Nanobody design against an HPt domain-containing protein

The target is an HPt domain-containing protein from Chromatiales, possibly just one domain of it.

Target sequence: MKIIEEILADAQTLRDELALQLKLGTAEAKDEFEKLEPHLHKLKRKTHPIADLAGYTTKELAIAAELRIKADTADDAKTALKLAAEELKDGFEKIKKSI

Starting nanobody: QVQLQESGGGLVQAGGSLRLSCAASGSFTNRADVGWYRQAPGKEREFVAGITVDGGTDYADSVKGRFTISRDNAKNTVYLQMNSLKPEDTAVYYCAVAFRLLGLSRDLRGARYHYWGQGTQVTVSS

Co-folded model of the target and the binder:
Amino acid sequence: MKIIEEILADAQTLRDELALQLKLGTAEAKDEFEKLEPHLHKLKRKTHPIADLAGYTTKELAIAAELRIKADTADDAKTALKLAAEELKDGFEKIKKSI
Amino acid sequence: QVQLQESGGGLVQAGGSLRLSCAASGSFTNRADVGWYRQAPGKEREFVAGITVDGGTDYADSVKGRFTISRDNAKNTVYLQMNSLKPEDTAVYYCAVAFRLLGLSRDLRGARYHYWGQGTQVTVSS
């Protein structure tokens, strides 16, 4: 989870920088920003540590299932969550390059 | 883990046709966009064609009209039909997958491809 949290923190930083610059951007850049932002919020909330009820062993599978990501093992689910976080970060980077 | 196996390469005369296959196995394969890249000796790897999980396609200008990419989701296999082949199409062809787990829109040419196949040789003689 810590690697995923680091990727999401990077995506949040990009989002915050873009929010300051979007008044200079095109309508297309604003539209893409509005599409990405809810996913960042949702993924950060879903990956935020839950109280210690389930522990660390099944957490990734539960999060992946809520995101409708098919994963057979906890390692696959962890990989899928990392890849999803990277997809978000790449989206914000693409917008940044377009403005 | 994802494994990619290319097949269908070989030697063909100019003007001929080949069909390449990329079979995927492992996790997440129903959420993958697939790209074909090629690399000729002494050159950088270049984009050839790509197909999204929902069937959208993109082609390099040099192959547009000659190559057709398609997918069979039931078999987790993507095909590249190569017609009207030219000697300059000679290269090792690689398939690659980029996962779209959140369903976000992206450019197939600039996608982050996470897994690559071993490659299949295509040789077009004049």

The site is mostly helical. It includes target Leu36, His39, Ala80, Leu83 and Ala84, the charged Asp76, Glu86, Glu87, Asp90 and Lys94, and a loop bearing Ile69. The binder approaches through CDR1 and CDR3. Both chains are numbered sequentially, with no antibody scheme. Every structure and binding outcome here is computed, not measured.

The first variant changes Gly103 to Asp and Arg106 to Ala in CDR3, where the old residues graze target Glu87 and Lys94, respectively. In this model, the pair appears to leave binding no better or worse. No reliable pose emerges to explain the tie, and the starting design remains the current lead.

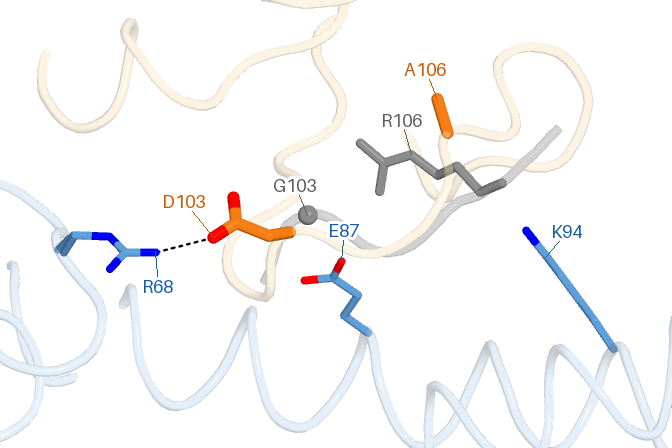
Gly103 to Asp and Arg106 to Ala with target Arg68, Glu87 and Lys94; close-ups show old side chains gray, new ones orange and target residues blue. Only one of the repeated predictions is pictured each time, with dashes for its possible hydrogen bonds; some don't hold up in repeat predictions, and the text doesn't count them.

Next come Arg100 to Phe and Gly103 to Asn, both replacing light contacts with target Glu87. With these in the binder, predicted affinity falls, and both are dropped. The pose is uncertain, so neither mutation can be singled out.

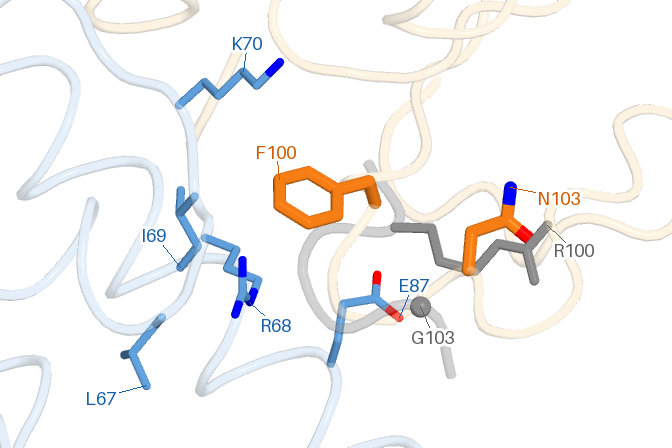
Arg100 to Phe and Gly103 to Asn, with target Leu67 through Lys70 and Glu87.

Another variant combines Phe99 to Ile with Leu102 to Asp. Phe99 rests on target Leu83, while Leu102 lies against target Ala84, Glu87 and Leu88 and hydrogen-bonds to Glu87 through its backbone. Predicted binding is worse than that of the current lead, which stays. There is no dependable pose, but a carboxylate beside nonpolar residues and a glutamate is a plausible cost.

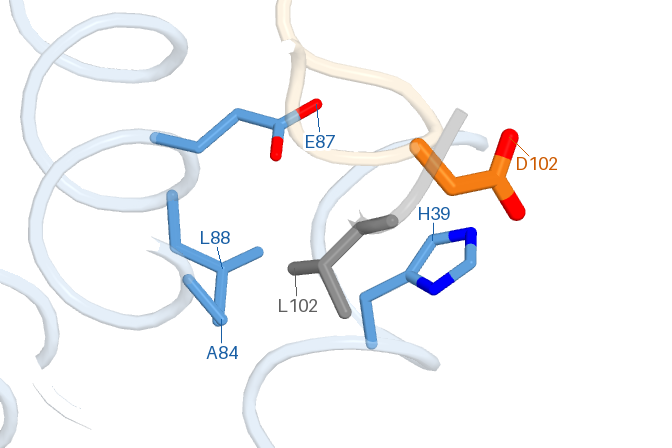
Leu102 to Asp, laid onto the earlier design's pose, with target His39, Ala84, Glu87 and Leu88.

Arg31 to Lys in CDR1 comes with Gly56 to Ser in CDR2. Arg31 hydrogen-bonds to the backbone of target Arg68, and Gly56 has no lasting contact. Modelled binding appears unchanged, and neither is kept. Lys31 only brushes target Arg68 and Ser56 gains no steady partner, suggesting that the lost bond matters little.

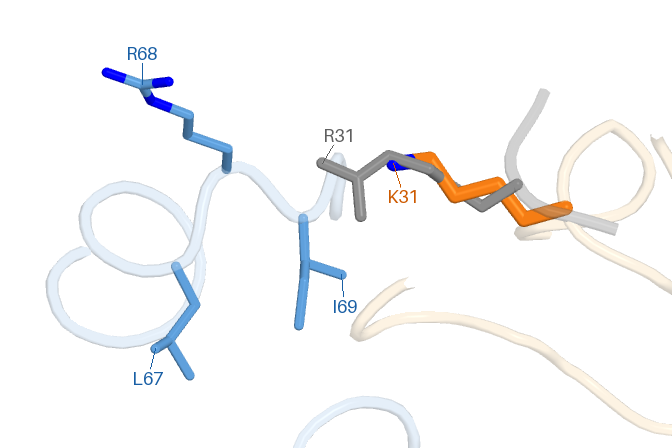
Arg31 to Lys, with target Leu67, Arg68 and Ile69.

Leu101 to Val alters a CDR3 residue that sits against target Ile69, Ala80 and Leu83, its backbone bonded to Glu87. Predicted affinity rises, and this variant becomes the current lead. Valine retains those contacts and adds target Ala84, so its compact branch may fit this nonpolar patch better in the present loop.

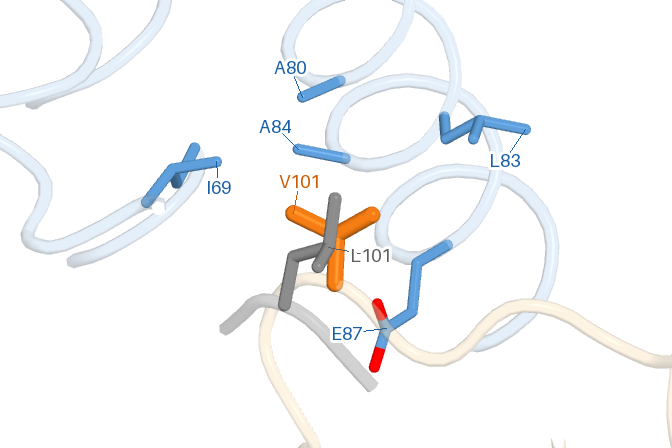
Leu101 to Val, with target Ile69, Ala80, Leu83, Ala84 and Glu87.

Phe99 to Tyr adds a hydroxyl to the ring lying on target Leu83. Computed binding is on par with the current lead, so Phe99 stays. Tyrosine makes the same contact, and its hydroxyl apparently finds no target partner.

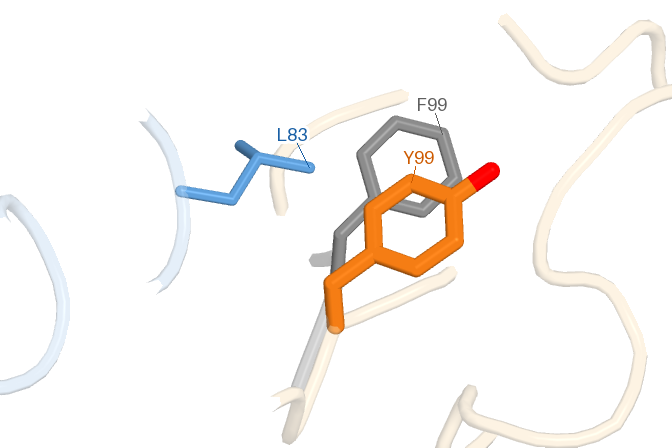
Phe99 to Tyr, with target Leu83.

The following variant pairs Arg31 to Asn with Gly103 to Ser. In the current lead, Arg31 skims target Lys70 and the Gly103 backbone bonds to target Glu87. The model has this pair binding less well, and it is discarded. Without a trustworthy pose, the cause remains open.

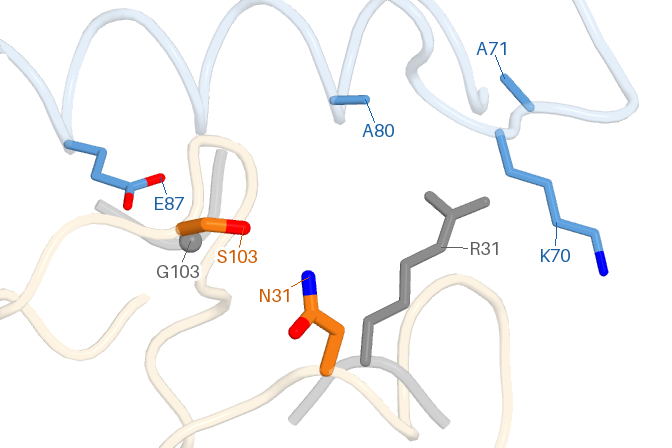
Arg31 to Asn and Gly103 to Ser, with target Lys70, Ala71, Ala80 and Glu87.

Ser27 to Asp changes a CDR1 residue now in marginal contact with target Asp76. Predicted affinity holds, and the current lead stands. Asp27 has no steady contact, and binder Phe28 and Phe99 lose packing. Gains in CDR3, including a salt bridge from Arg106 to target Asp90, may compensate.

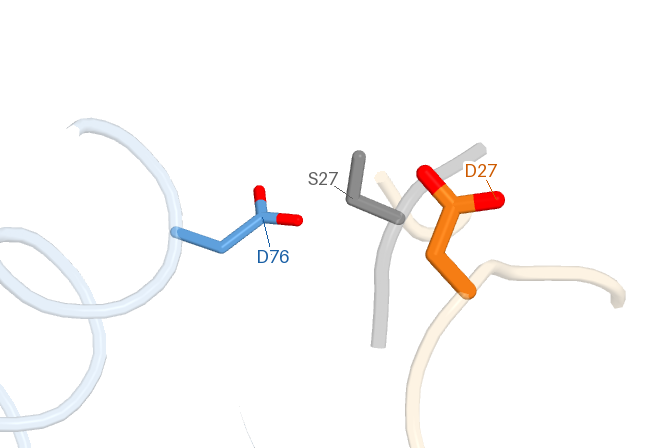
Ser27 to Asp, with target Asp76.

Val101 to Met is tried with Gly103 to Lys. Valine covers target Ile69, Ala80, Leu83 and Ala84, and both old residues bond to Glu87 through their backbones. Expected binding matches that of the current lead, and neither is adopted. Methionine preserves valine's contacts, whereas Lys103 only grazes target Glu87. The patch seems to accept a longer nonpolar chain, though the two effects could offset each other.

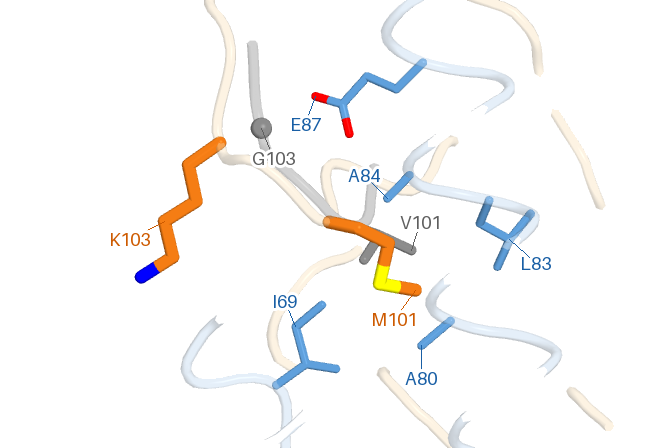
Val101 to Met and Gly103 to Lys, with target Ile69, Ala80, Leu83, Ala84 and Glu87.

Arg31 to Pro accompanies Leu104 to Glu. Arg31 has only its faint contact with target Lys70, while Leu104 nestles against target Leu36, His39 and Leu88 with a backbone bond to Glu87. In this model, the binder appears worse, and both are rejected. No convincing pose results. Charge in a largely nonpolar spot could be responsible, as could proline's constraint on CDR1.

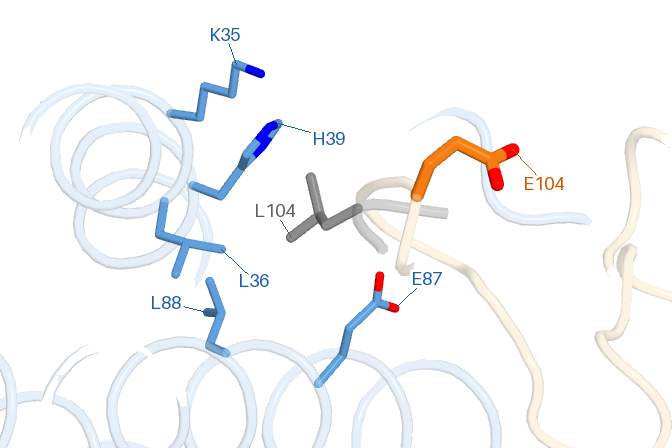
Leu104 to Glu, with target Lys35, Leu36, His39, Glu87 and Leu88.

Leu104 to Phe, at that same spot, is combined with Arg112 to Lys, replacing a residue salt-bridged to target Asp90. Predicted affinity goes up, giving a new current lead. Phe104 keeps leucine's contacts and adds packing against target Lys35 and Glu87, while Lys112 loses the bridge and only brushes target Glu86 and Asp90. The ring's broader coverage is the likelier explanation, although neither mutation is tested alone.

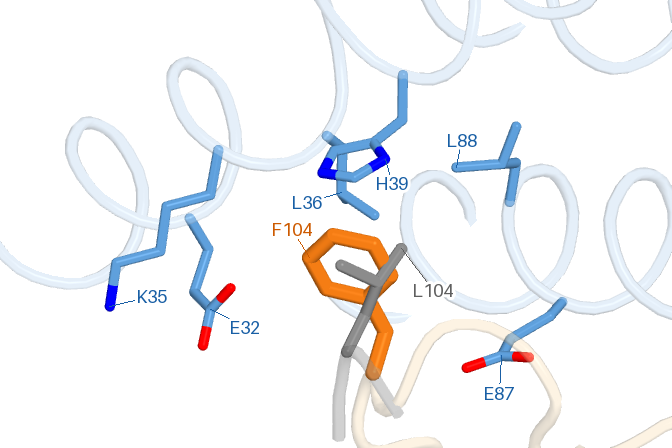
Leu104 to Phe, with target Glu32, Lys35, Leu36, His39, Glu87 and Leu88.

Val101 to Leu restores the original residue, at a point where valine touches target Leu83 and Ala84 and bonds to Glu87. Predicted binding is weaker than the current lead's, so valine stays. Leucine reaches target Ile69 and Ala80 but gives up Ala84. Binder Leu102 also loses target Ile69, and binder Lys112 nears the like-charged target Lys89, so the cost may lie in how the loop settles.

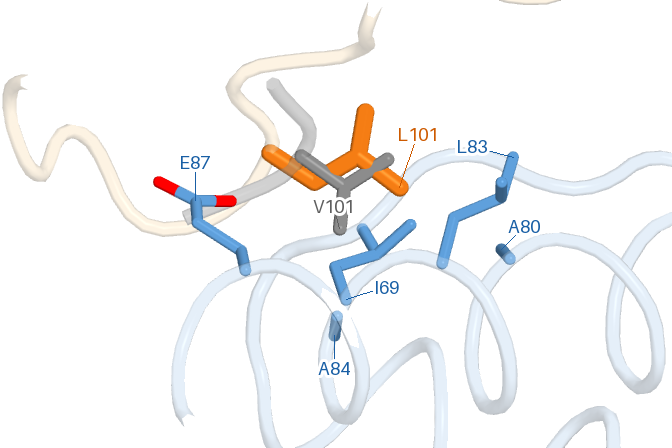
Val101 to Leu, with target Ile69, Ala80, Leu83, Ala84 and Glu87.

Arg100 to Ser and Lys112 to Gln remove two positive charges, one lying against target Glu87 and the other just reaching Glu86 and Asp90. Modelled binding appears better, and both are carried forward. The new residues touch the target only lightly, but binder Leu102 gains target His39 and the binder's Ser105 backbone bonds to target Lys94. The benefit may be indirect and cannot be assigned to either mutation.

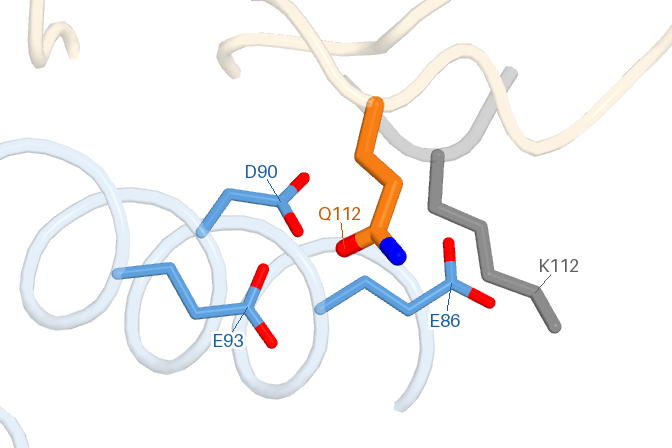
Lys112 to Gln, with target Glu86, Asp90 and Glu93.

Phe104 to Ile replaces the ring that spans target Lys35, Leu36, His39 and Glu87. Predicted affinity falls sharply, and Phe104 is retained. Isoleucine trades target Lys35 for Leu88, the binder's Ser105 loses its bond to target Lys94, and binder Arg106 and His114 lose packing on target Asp90. The flat ring probably both fills this surface and positions the loop beyond it.

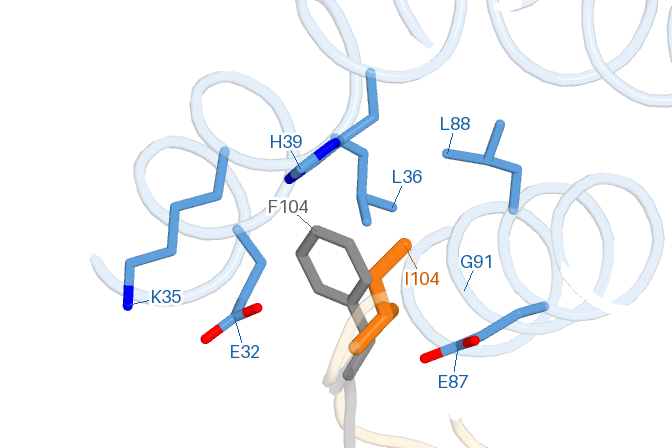
Phe104 to Ile, with target Glu32, Lys35, Leu36, His39, Glu87, Leu88 and Gly91.

Val101 to Leu returns, now with Ser105 to Glu. Here valine contacts target Ile69, Leu83 and Ala84, and serine's backbone bonds to target Lys94. Computed binding surpasses that of the current lead, and both mutations are kept. Leucine exchanges target Ala84 for Ala80, and Glu105 keeps the backbone bond. Attraction to target Lys94 might help, though no salt bridge appears. Leucine fared worse than valine earlier, so either glutamate or the altered loop around it may account for the difference.

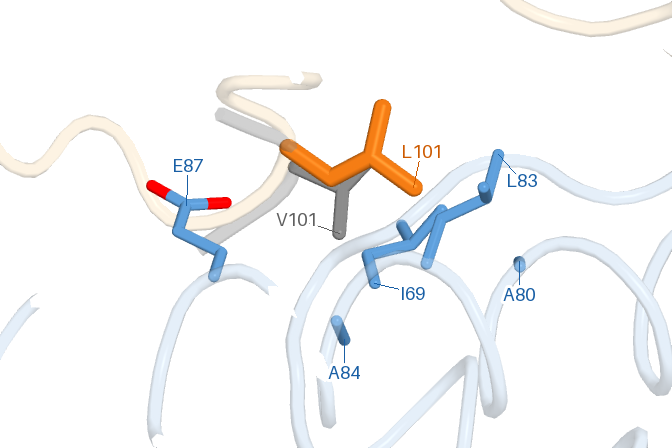
Val101 to Leu, with target Ile69, Ala80, Leu83, Ala84 and Glu87.

Glu105 to Gly strips the side chain from the residue whose backbone bonds to target Lys94. In this model, binding appears far worse, and Glu105 stays. Glycine barely reaches that lysine, binder His114 loses its hold on target Glu86 and Asp90, and binder Leu102 leaves target Leu67. Since serine also supports the backbone bond, glycine's flexibility may matter as well as the lost charge.

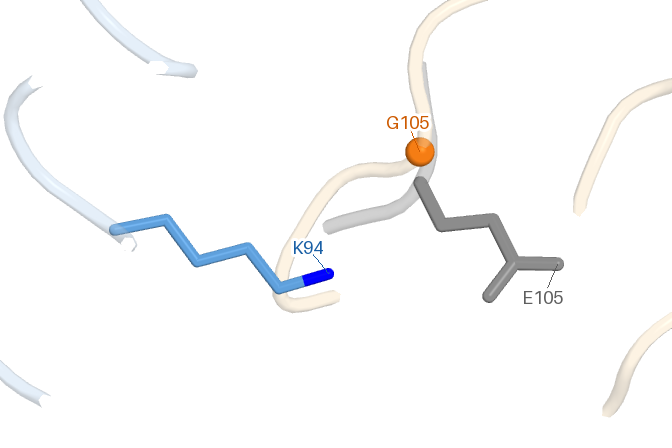
Glu105 to Gly, with target Lys94.

The best design overall carries Arg100 to Ser, Leu104 to Phe, Ser105 to Glu and Arg112 to Gln, with Leu101 back as it began. It is predicted to bind far better than the start, with moderate confidence in the interface.

Final nanobody: QVQLQESGGGLVQAGGSLRLSCAASGSFTNRADVGWYRQAPGKEREFVAGITVDGGTDYADSVKGRFTISRDNAKNTVYLQMNSLKPEDTAVYYCAVAFSLLGFERDLRGAQYHYWGQGTQVTVSS

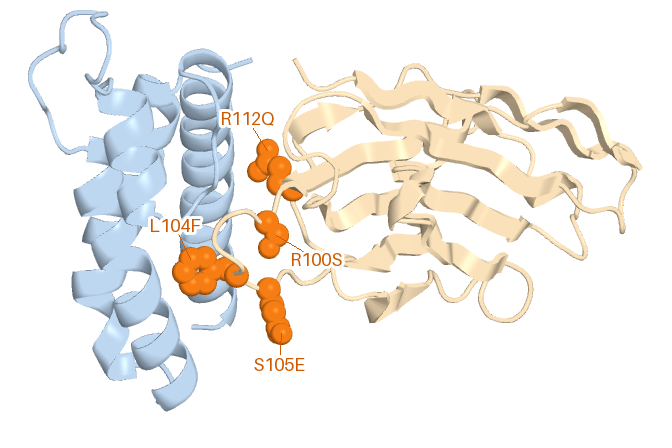
The final complex, with the target pale blue, the binder pale orange and side chains that differ from the start as orange spheres.

The predictions favor a nonpolar CDR3 stretch whose backbone, from binder positions 101 to 104, hydrogen-bonds to target Glu87. In the binder, position 104 does best with phenylalanine against target Lys35, Leu36 and His39. Position 101 suits valine or leucine, depending on context, over target Ile69, Ala80 and Leu83, and leucine at 102 covers target Ala84. Aromatic rings at binder positions 28 and 99 add packing on target Leu83.

Around this core, the models favor binder Glu105 beside target Lys94 and the neutral pair Ser100 and Gln112. Binder Arg106, His114 and Tyr115 engage the acidic edge at target Asp90 and Glu86, though none is tested alone. The clearest things to avoid in the binder are isoleucine at 104 and glycine at 105. Acidic residues at 102 or 104 also look unfavorable, on the weaker evidence of paired mutations.